User: The target is a PqqD family protein from Rhodothermales: MPTTLPPDTPLRRSDRAMHADVNGTAVMLDVEGGQYYGLNEVGTHIWGLLDAPATPAEIAADLPRHFAVEPAEAEAATWAFLADLLDRGMIEPA

The starting nanobody, numbered sequentially along its chain: QVQLQESGGGLVQAGGSLRLSCAASGSTIEDLTIGWYRQAPGKQREFVAISSKRYIISAGSVKGRFTISRDNAKNTVYLQMNSLEPEDTAVYYCNVYKDENAYWGQGTQVTVSA

Here is the predicted structure of the unmutated complex.
Amino acid sequence: MPTTLPPDTPLRRSDRAMHADVNGTAVMLDVEGGQYYGLNEVGTHIWGLLDAPATPAEIAADLPRHFAVEPAEAEAATWAFLADLLDRGMIEPA
Amino acid sequence: QVQLQESGGGLVQAGGSLRLSCAASGSTIEDLTIGWYRQAPGKQREFVAISSKRYIISAGSVKGRFTISRDNAKNTVYLQMNSLEPEDTAVYYCNVYKDENAYWGQGTQVTVSA
């Protein structure tokens, strides 16, 4: 059964995640799983915002300041990306 | 590739409940991230709930009143809406994320009367 998180839950990068910048694109490695994940430009930006714990709402509000994207589209992309990272264990509740 | 069709919307009195359904075809949804969004007249589309395989996050505005779920056997996503308020009136959209793409349904109208 999926775990329900409060909507204002701060998120942080997991200790099992490593990353490198390759030509402006973040590449993540799940140290325990041995898998590599390339991030697109928006995902790279979101990953950068998680240098310190942040809530999903804070992240979604930041995207329109840096990308030519409608606020609703930015929010949808943020939620999808964060849900994926949570599922993979690359980020966790702080 | 993925096609989504919402149903279950309608007119309901404040305090009532509805369950929205979103039938998916073209892909199984068991391991996919699924979500619900809504758009009220004159407003931008807003987040309601999202579920990965392991996590659920819901918007603060629904305050635990709405529950996203899936039935893998029916390849269907649900939104259980309880304690409905007039402010919940909107067109509700489901979506599914696959291969870096979001797939959206056409929406179903929910109208909550005082």
């Amino acid at each position: 059964m999926p775990t329900t998180l409060p909507p204002d839950t701060p998120l942080r990068r997991s200790d099992r995640a490593m990353h490198a910048d390759v030509n402006g694109t973040a590449v993540m490695l799940d140290v325990e799983g041995g898998q590599y994940y390339g991030l697109n430009e928006v995902g790279t930006h979101i990953w950068g915002l998680l240098d310190a714990p942040a809530t999903p709402a804070e992240i979604a509000a930041d995207l329109p300041r840096h990308f030519a994207v409608e606020p609703a589209e930015a929010e949808a992309a943020t939620w999808a990306f964060l849900a994926d990272l949570l599922d993979r264990g690359m980020i966790e509740p702080a | 590739q993925v096609q989504l069709q919402e149903s279950g919307g309608g007119l309901v009195q404040a305090g009532g409940s509805l369950r929205l359904s979103c039938a998916a075809s073209g892909s199984t949804i068991e391991d996919l991230t699924i979500g619900w969004y809504r758009q009220a007249p004159g407003k931008q589309r807003e987040f309601v709930a999202i579920s990965s395989k392991r996590y659920i996050i819901s918007a603060g505005s629904v305050k635990g009143r709405f529950t996203i779920s899936r039935d893998n056997a029916k390849n269907t996503v649900y939104l259980q809406m309880n304690s409905l308020e007039p402010e919940d009136t909107a067109v509700y959209y489901c979506n599914v994320y696959k291969d870096e793409n979001a797939y959206w349904g056409q929406g179903t109208q929910v109208t909550v009367s005082a």

All structures and mutation effects here come from computational predictions, not measurements. What does Y55R do in the first round?

Expert: The modelled interaction gets far weaker. In the binder's CDR2, Tyr55 rests against target Thr3, Leu5 and Leu86, a largely nonpolar patch that probably suits a ring better than a charge. The variant has no reliable pose, and the starting design remains the baseline.

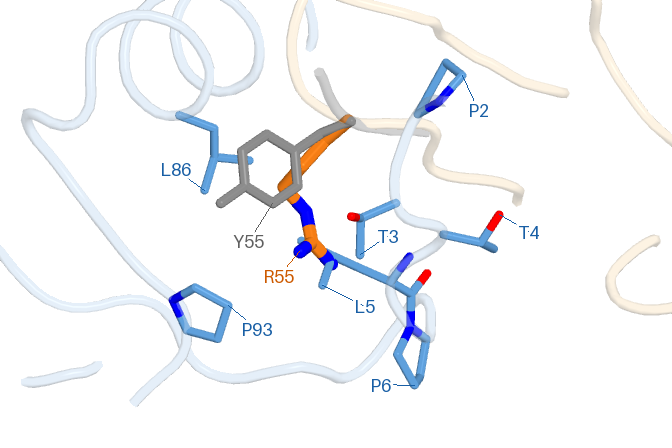
Y55R overlaid on the earlier pose, with the old side chain gray, the new one orange and target residues, including Thr3, Leu5 and Leu86, blue. Only one of the repeated predictions is pictured each time, with dashes for its possible hydrogen bonds; the text counts only contacts that most of the models share.

User: What about S52Y?

Expert: It is predicted to bind far worse. The binder's small Ser52 fits against target Ala83 and hydrogen-bonds to Asp87. Tyrosine may be too bulky there, though its placement is uncertain.

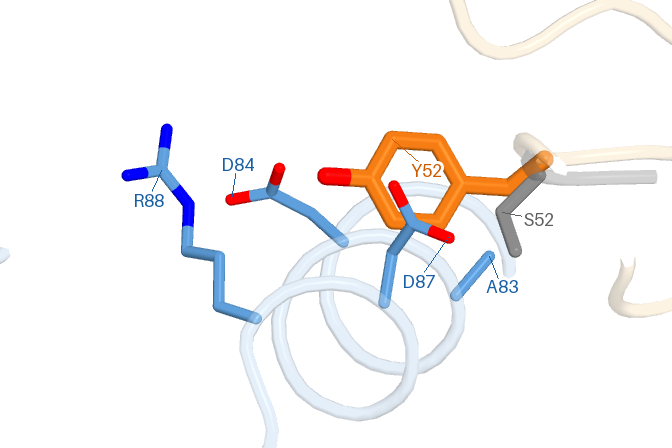
S52Y overlaid on the earlier pose, near target Ala83 and Asp87.

User: And I50R/Y55G together?

Expert: Predicted binding is again far worse, with no dependable pose. The pair puts a charge where Ile50 meets target Trp79 and removes the ring beside target Leu5 and Leu86. Either loss of nonpolar contact could be responsible.

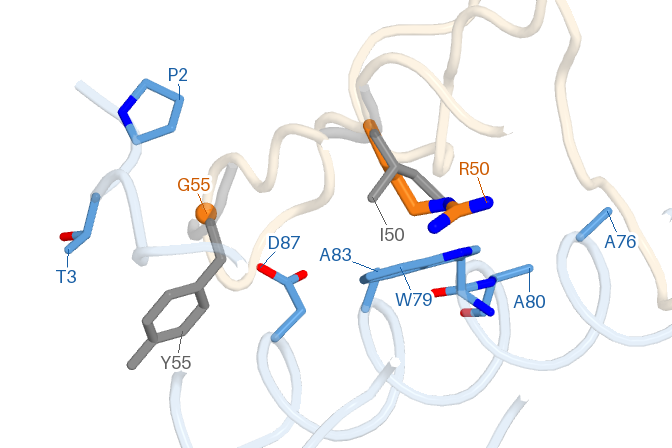
I50R/Y55G overlaid on the earlier pose, near target Thr3 and Trp79.

User: How does K53Y fare?

Expert: The modelled interaction weakens sharply. Lys53 bonds to target Asp87 through its backbone, which tyrosine could also do, so the contacts do not explain this. The variant cannot be placed confidently.

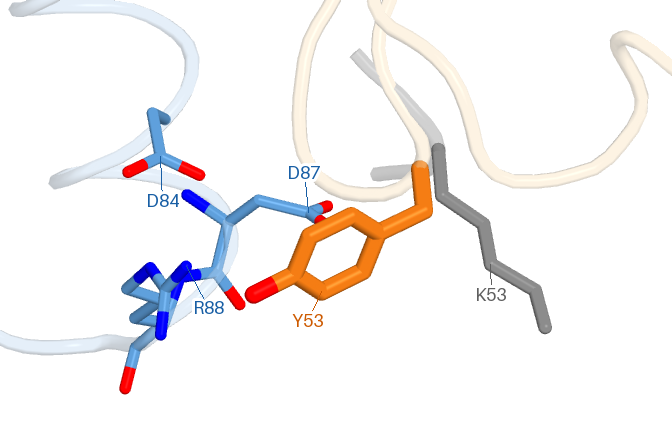
K53Y overlaid on the earlier pose, near target Asp84, Asp87 and Arg88.

User: What happens with T33V/S58L?

Expert: This design is predicted to bind far better and becomes the baseline. In CDR1, Thr33 only grazes target Ala83, whereas Val33 sits against Ala83 and Asp84, with a methyl in place of a hydroxyl. In CDR2, Ser58 brushes target Pro7, and Leu58 brushes both Leu5 and Pro7. Binder Ile57 gains contact with that proline, while Ser52 loses its contact with target Ala83. Added nonpolar surface may help, but this round cannot separate the mutations.

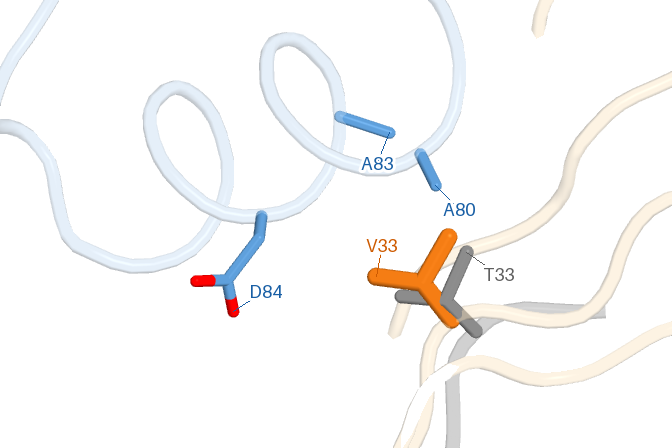
T33V beside target Ala80, Ala83 and Asp84.

User: What does R54T do?

Expert: The modelled interaction gets weaker, so Arg54 stays in CDR2. Threonine keeps the backbone bonds to target Thr3 and Asp87 and makes its own hydrogen bond to Asp87. However, arginine's packing against that aspartate and its bond to the aspartate's backbone disappear, as does packing there by binder Ser52.

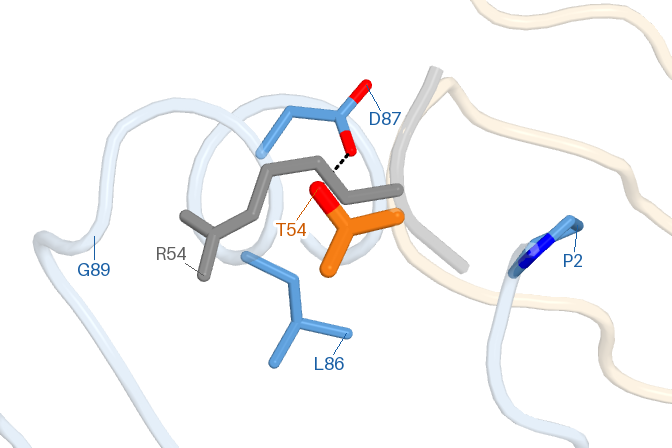
R54T beside target Leu86, Asp87 and Gly89.

User: And I50A/I56L?

Expert: The pair is predicted to bind far worse, with no trustworthy pose. Ile50 lies against target Trp79 and Ala83, while Ile56 touches target Pro2 and Thr4 and pairs its backbone with Thr3 and Leu5. Alanine may leave a gap, or leucine may suit that strand-like pairing less well.

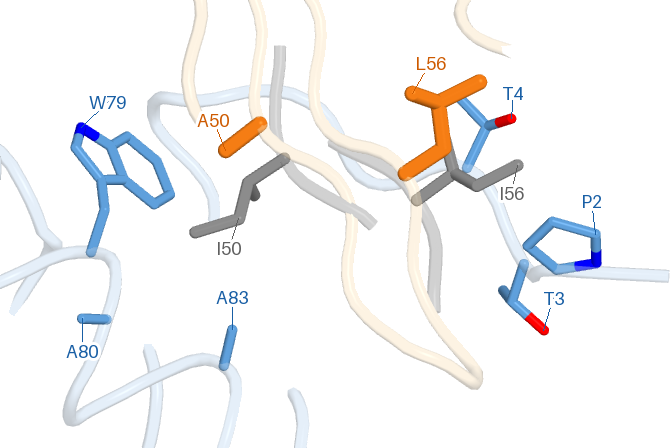
I50A/I56L beside target Pro2, Thr4, Trp79 and Ala83.

User: How about R54N?

Expert: Predicted binding is about the same, and the baseline stands. Asparagine makes the same kinds of bonds to target Thr3 and Asp87 as threonine does, while binder Ile50 and Ser52 lose some packing. Losing arginine's contacts therefore cannot alone explain the threonine result.

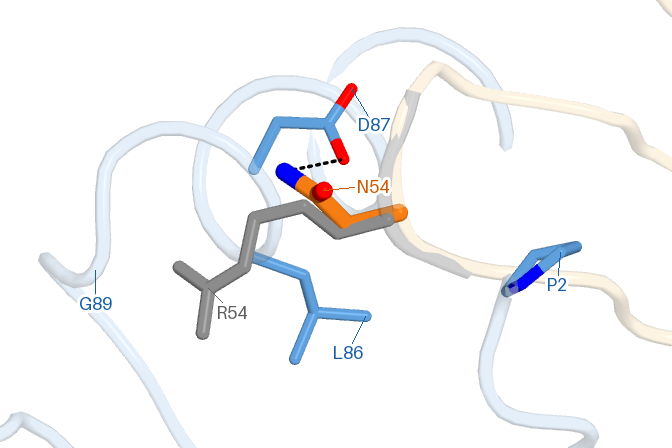
R54N beside target Leu86, Asp87 and Gly89.

User: What comes of A102L?

Expert: The modelled interaction gets stronger, and the mutation is carried forward. Ala102, in CDR3, has no steady target contact, but leucine reaches Ala76 and Ala80 on a target helix, whose small side chains plausibly leave room for a larger nonpolar partner. Binder Tyr97 also gains contact with target Phe81 and Asp84, and binder Glu100 bonds to the backbone of target Asn40.

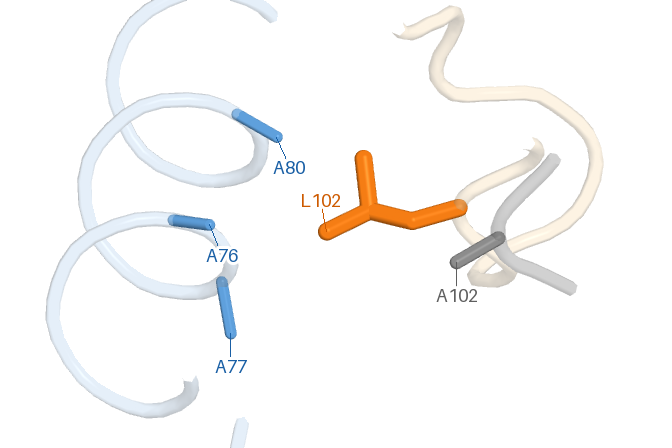
A102L beside target Ala76, Ala77 and Ala80.

User: And K53R/L58Y?

Expert: Predicted binding hardly changes, so neither is kept. Arg53 preserves the backbone bond to target Asp87. Tyr58 trades leucine's glancing contacts with target Leu5 and Pro7 for a firmer one with Thr4, without evident benefit.

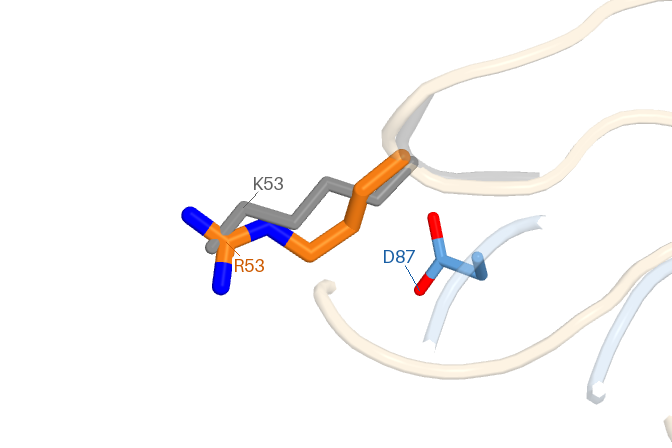
K53R beside target Asp87.

User: What does L102W do?

Expert: It is predicted to bind far worse. Tryptophan still covers target Ala76 and Ala80 and adds Ala77. Elsewhere, binder Ile56 gains target Thr4, while binder Ile50 loses target Ala83. The bulky ring may shift how the nanobody sits, although the contacts give no clear cause.

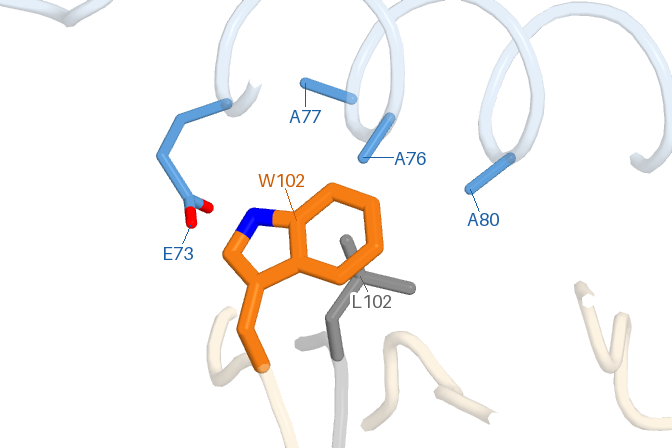
L102W beside target Ala76, Ala77 and Ala80.

User: How does E100N fare?

Expert: The modelled interaction holds about level, and the baseline keeps Glu100. The shorter asparagine loses the bond to target Asn40's backbone and only skims Gly38 and Asn40. Removing the charge may offset the lost reach.

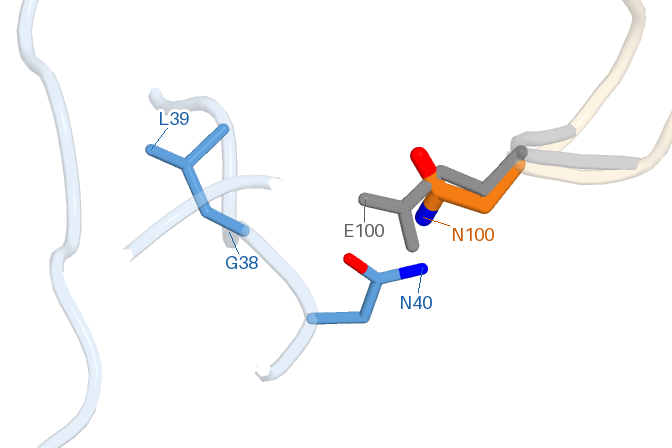
E100N beside target Gly38, Leu39 and Asn40.

User: What about L102M?

Expert: It is predicted to bind about as well, so Leu102 stays. Methionine covers the same target Ala76 and Ala80, suggesting that either medium-sized nonpolar side chain fits.

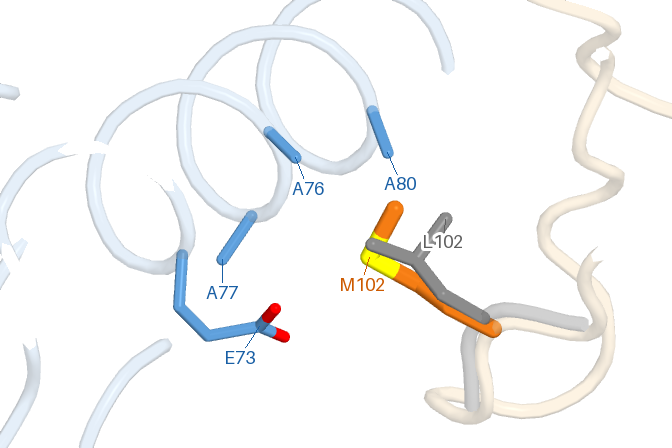
L102M beside target Ala76, Ala77 and Ala80.

User: And I50F/R54Y?

Expert: The modelled interaction becomes far weaker, and no reliable pose emerges. Phenylalanine may crowd target Trp79 and Ala83, where Ile50 fits, or tyrosine may sit poorly in Arg54's place beside target Asp87. Neither can be singled out.

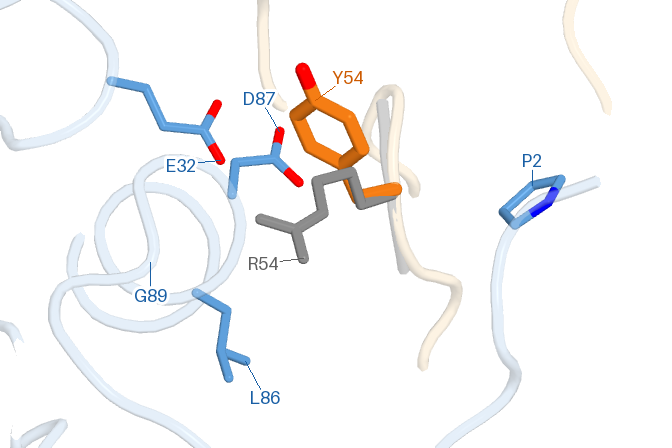
R54Y overlaid on the earlier pose, near target Pro2, Leu86 and Asp87.

User: What does K53R do alone?

Expert: Predicted binding is essentially unchanged, and Lys53 stays. Both residues are positively charged and make the same backbone bond to target Asp87. Since tyrosine fares badly here, a flexible, positive side chain may suit this acidic neighbor.

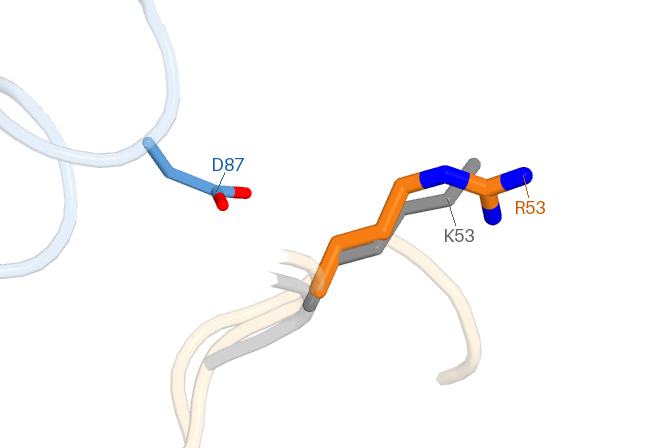
K53R beside target Asp87.

User: How about E100Q?

Expert: This variant is predicted to bind better and becomes the baseline. Glutamate engages only target Asn40, whereas glutamine bonds to the backbones of target Gly38 and Asn40 and nestles against target Tyr37, Leu39 and Asn40. Its neutral amide can both donate and accept hydrogen bonds, which probably suits exposed backbone. Asparagine shares that chemistry but seems too short.

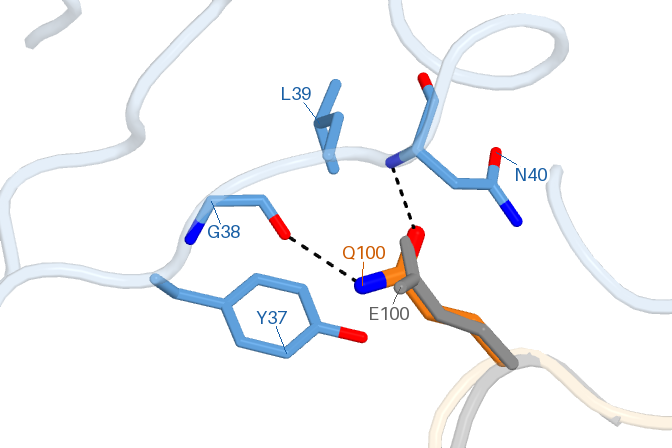
E100Q beside target Tyr37, Gly38, Leu39 and Asn40.

User: What happens with A59T?

Expert: The modelled interaction barely shifts, and the mutation is not kept. Both side chains at this CDR2 position only graze target Pro7.

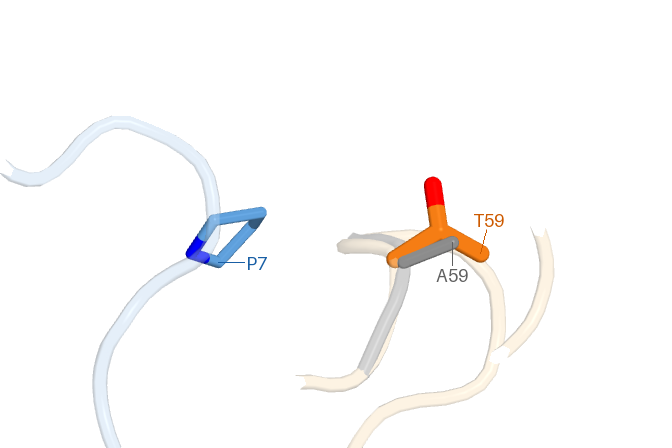
A59T beside target Pro7.

User: And the reversion V33T?

Expert: Predicted binding stays about the same, so Val33 remains. Threonine has only light contact with target Ala83, Asp84 and Asp87, while binder Ile57 gains target Leu5. Valine's closer fit thus seems dispensable in this baseline, which cautions against crediting it alone for the T33V/S58L gain.

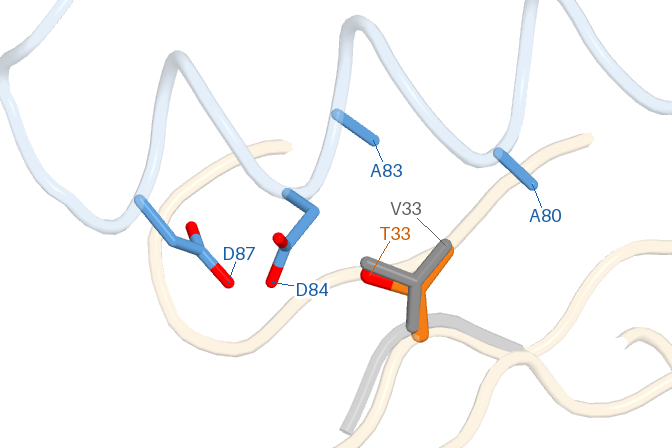
V33T beside target Ala83, Asp84 and Asp87.

User: What does R54K/N95Y do?

Expert: The modelled interaction gets weaker, and both are dropped. Lys54 retains arginine's contacts with target Thr3 and Asp87 and adds a bond to Asp87's backbone. In CDR3, Tyr95 presses on target Ala76, which Asn95 only brushes. Contact with target Glu75 passes from binder Phe47 to binder Tyr37, and contact with target Ala80 from binder Leu102 to Val33. The larger ring may displace its neighbors, but neither mutation is tested alone.

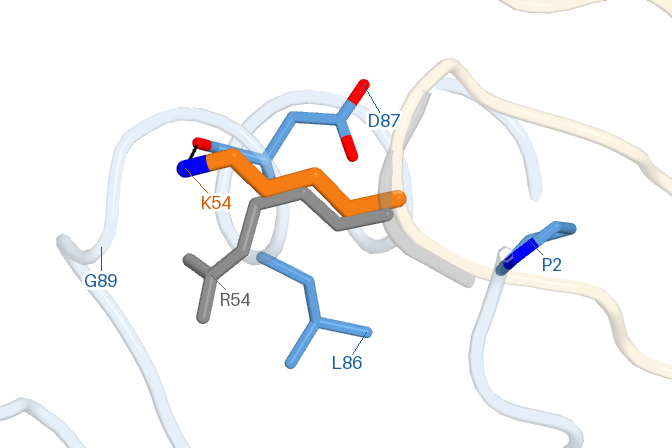
R54K beside target Leu86, Asp87 and Gly89.

User: Which design is best overall?

Expert: The one carrying T33V/S58L/E100Q/A102L, which has a confidently modelled interface and is predicted to bind far better than the start: QVQLQESGGGLVQAGGSLRLSCAASGSTIEDLVIGWYRQAPGKQREFVAISSKRYIILAGSVKGRFTISRDNAKNTVYLQMNSLEPEDTAVYYCNVYKDQNLYWGQGTQVTVSA

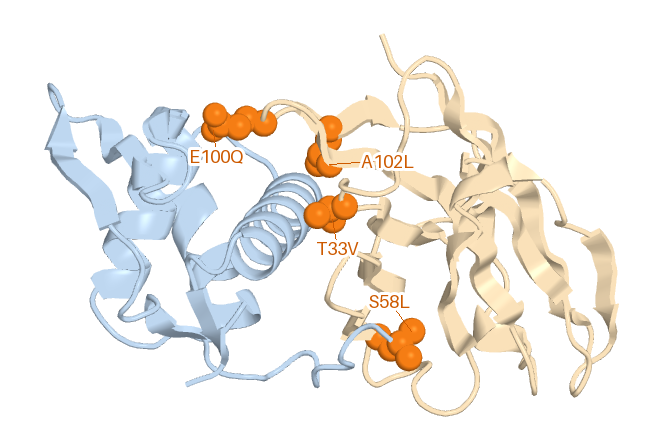
The whole final complex, with the target pale blue, the binder pale orange and side chains that differ from the start as orange spheres.

User: What does this target want from a binder?

Expert: The predictions favor a CDR2 that pairs its backbone with target Thr3 and Leu5 and hydrogen-bonds to target Asp87. In the binder, that goes with a small Ser52, lysine or arginine at 53, arginine or asparagine at 54, and nonpolar packing from Ile50, Tyr55, Ile56 and Ile57. The binder's Tyr37, Phe47, Tyr97 and Trp104 also line the target helix, though no round varies them.

In CDR3, the predictions favor leucine or methionine at 102, over target Ala76 and Ala80, and glutamine at 100, reaching the backbone of target Gly38 and Asn40. Binder Val33 and Leu58 help when introduced together, although each position later tolerates an alternative.

The predictions disfavor tyrosine at binder position 52 or 53, threonine at 54, arginine at 55 and tryptophan at 102. Replacing Ile50 also looks risky, though that evidence comes only from paired mutations.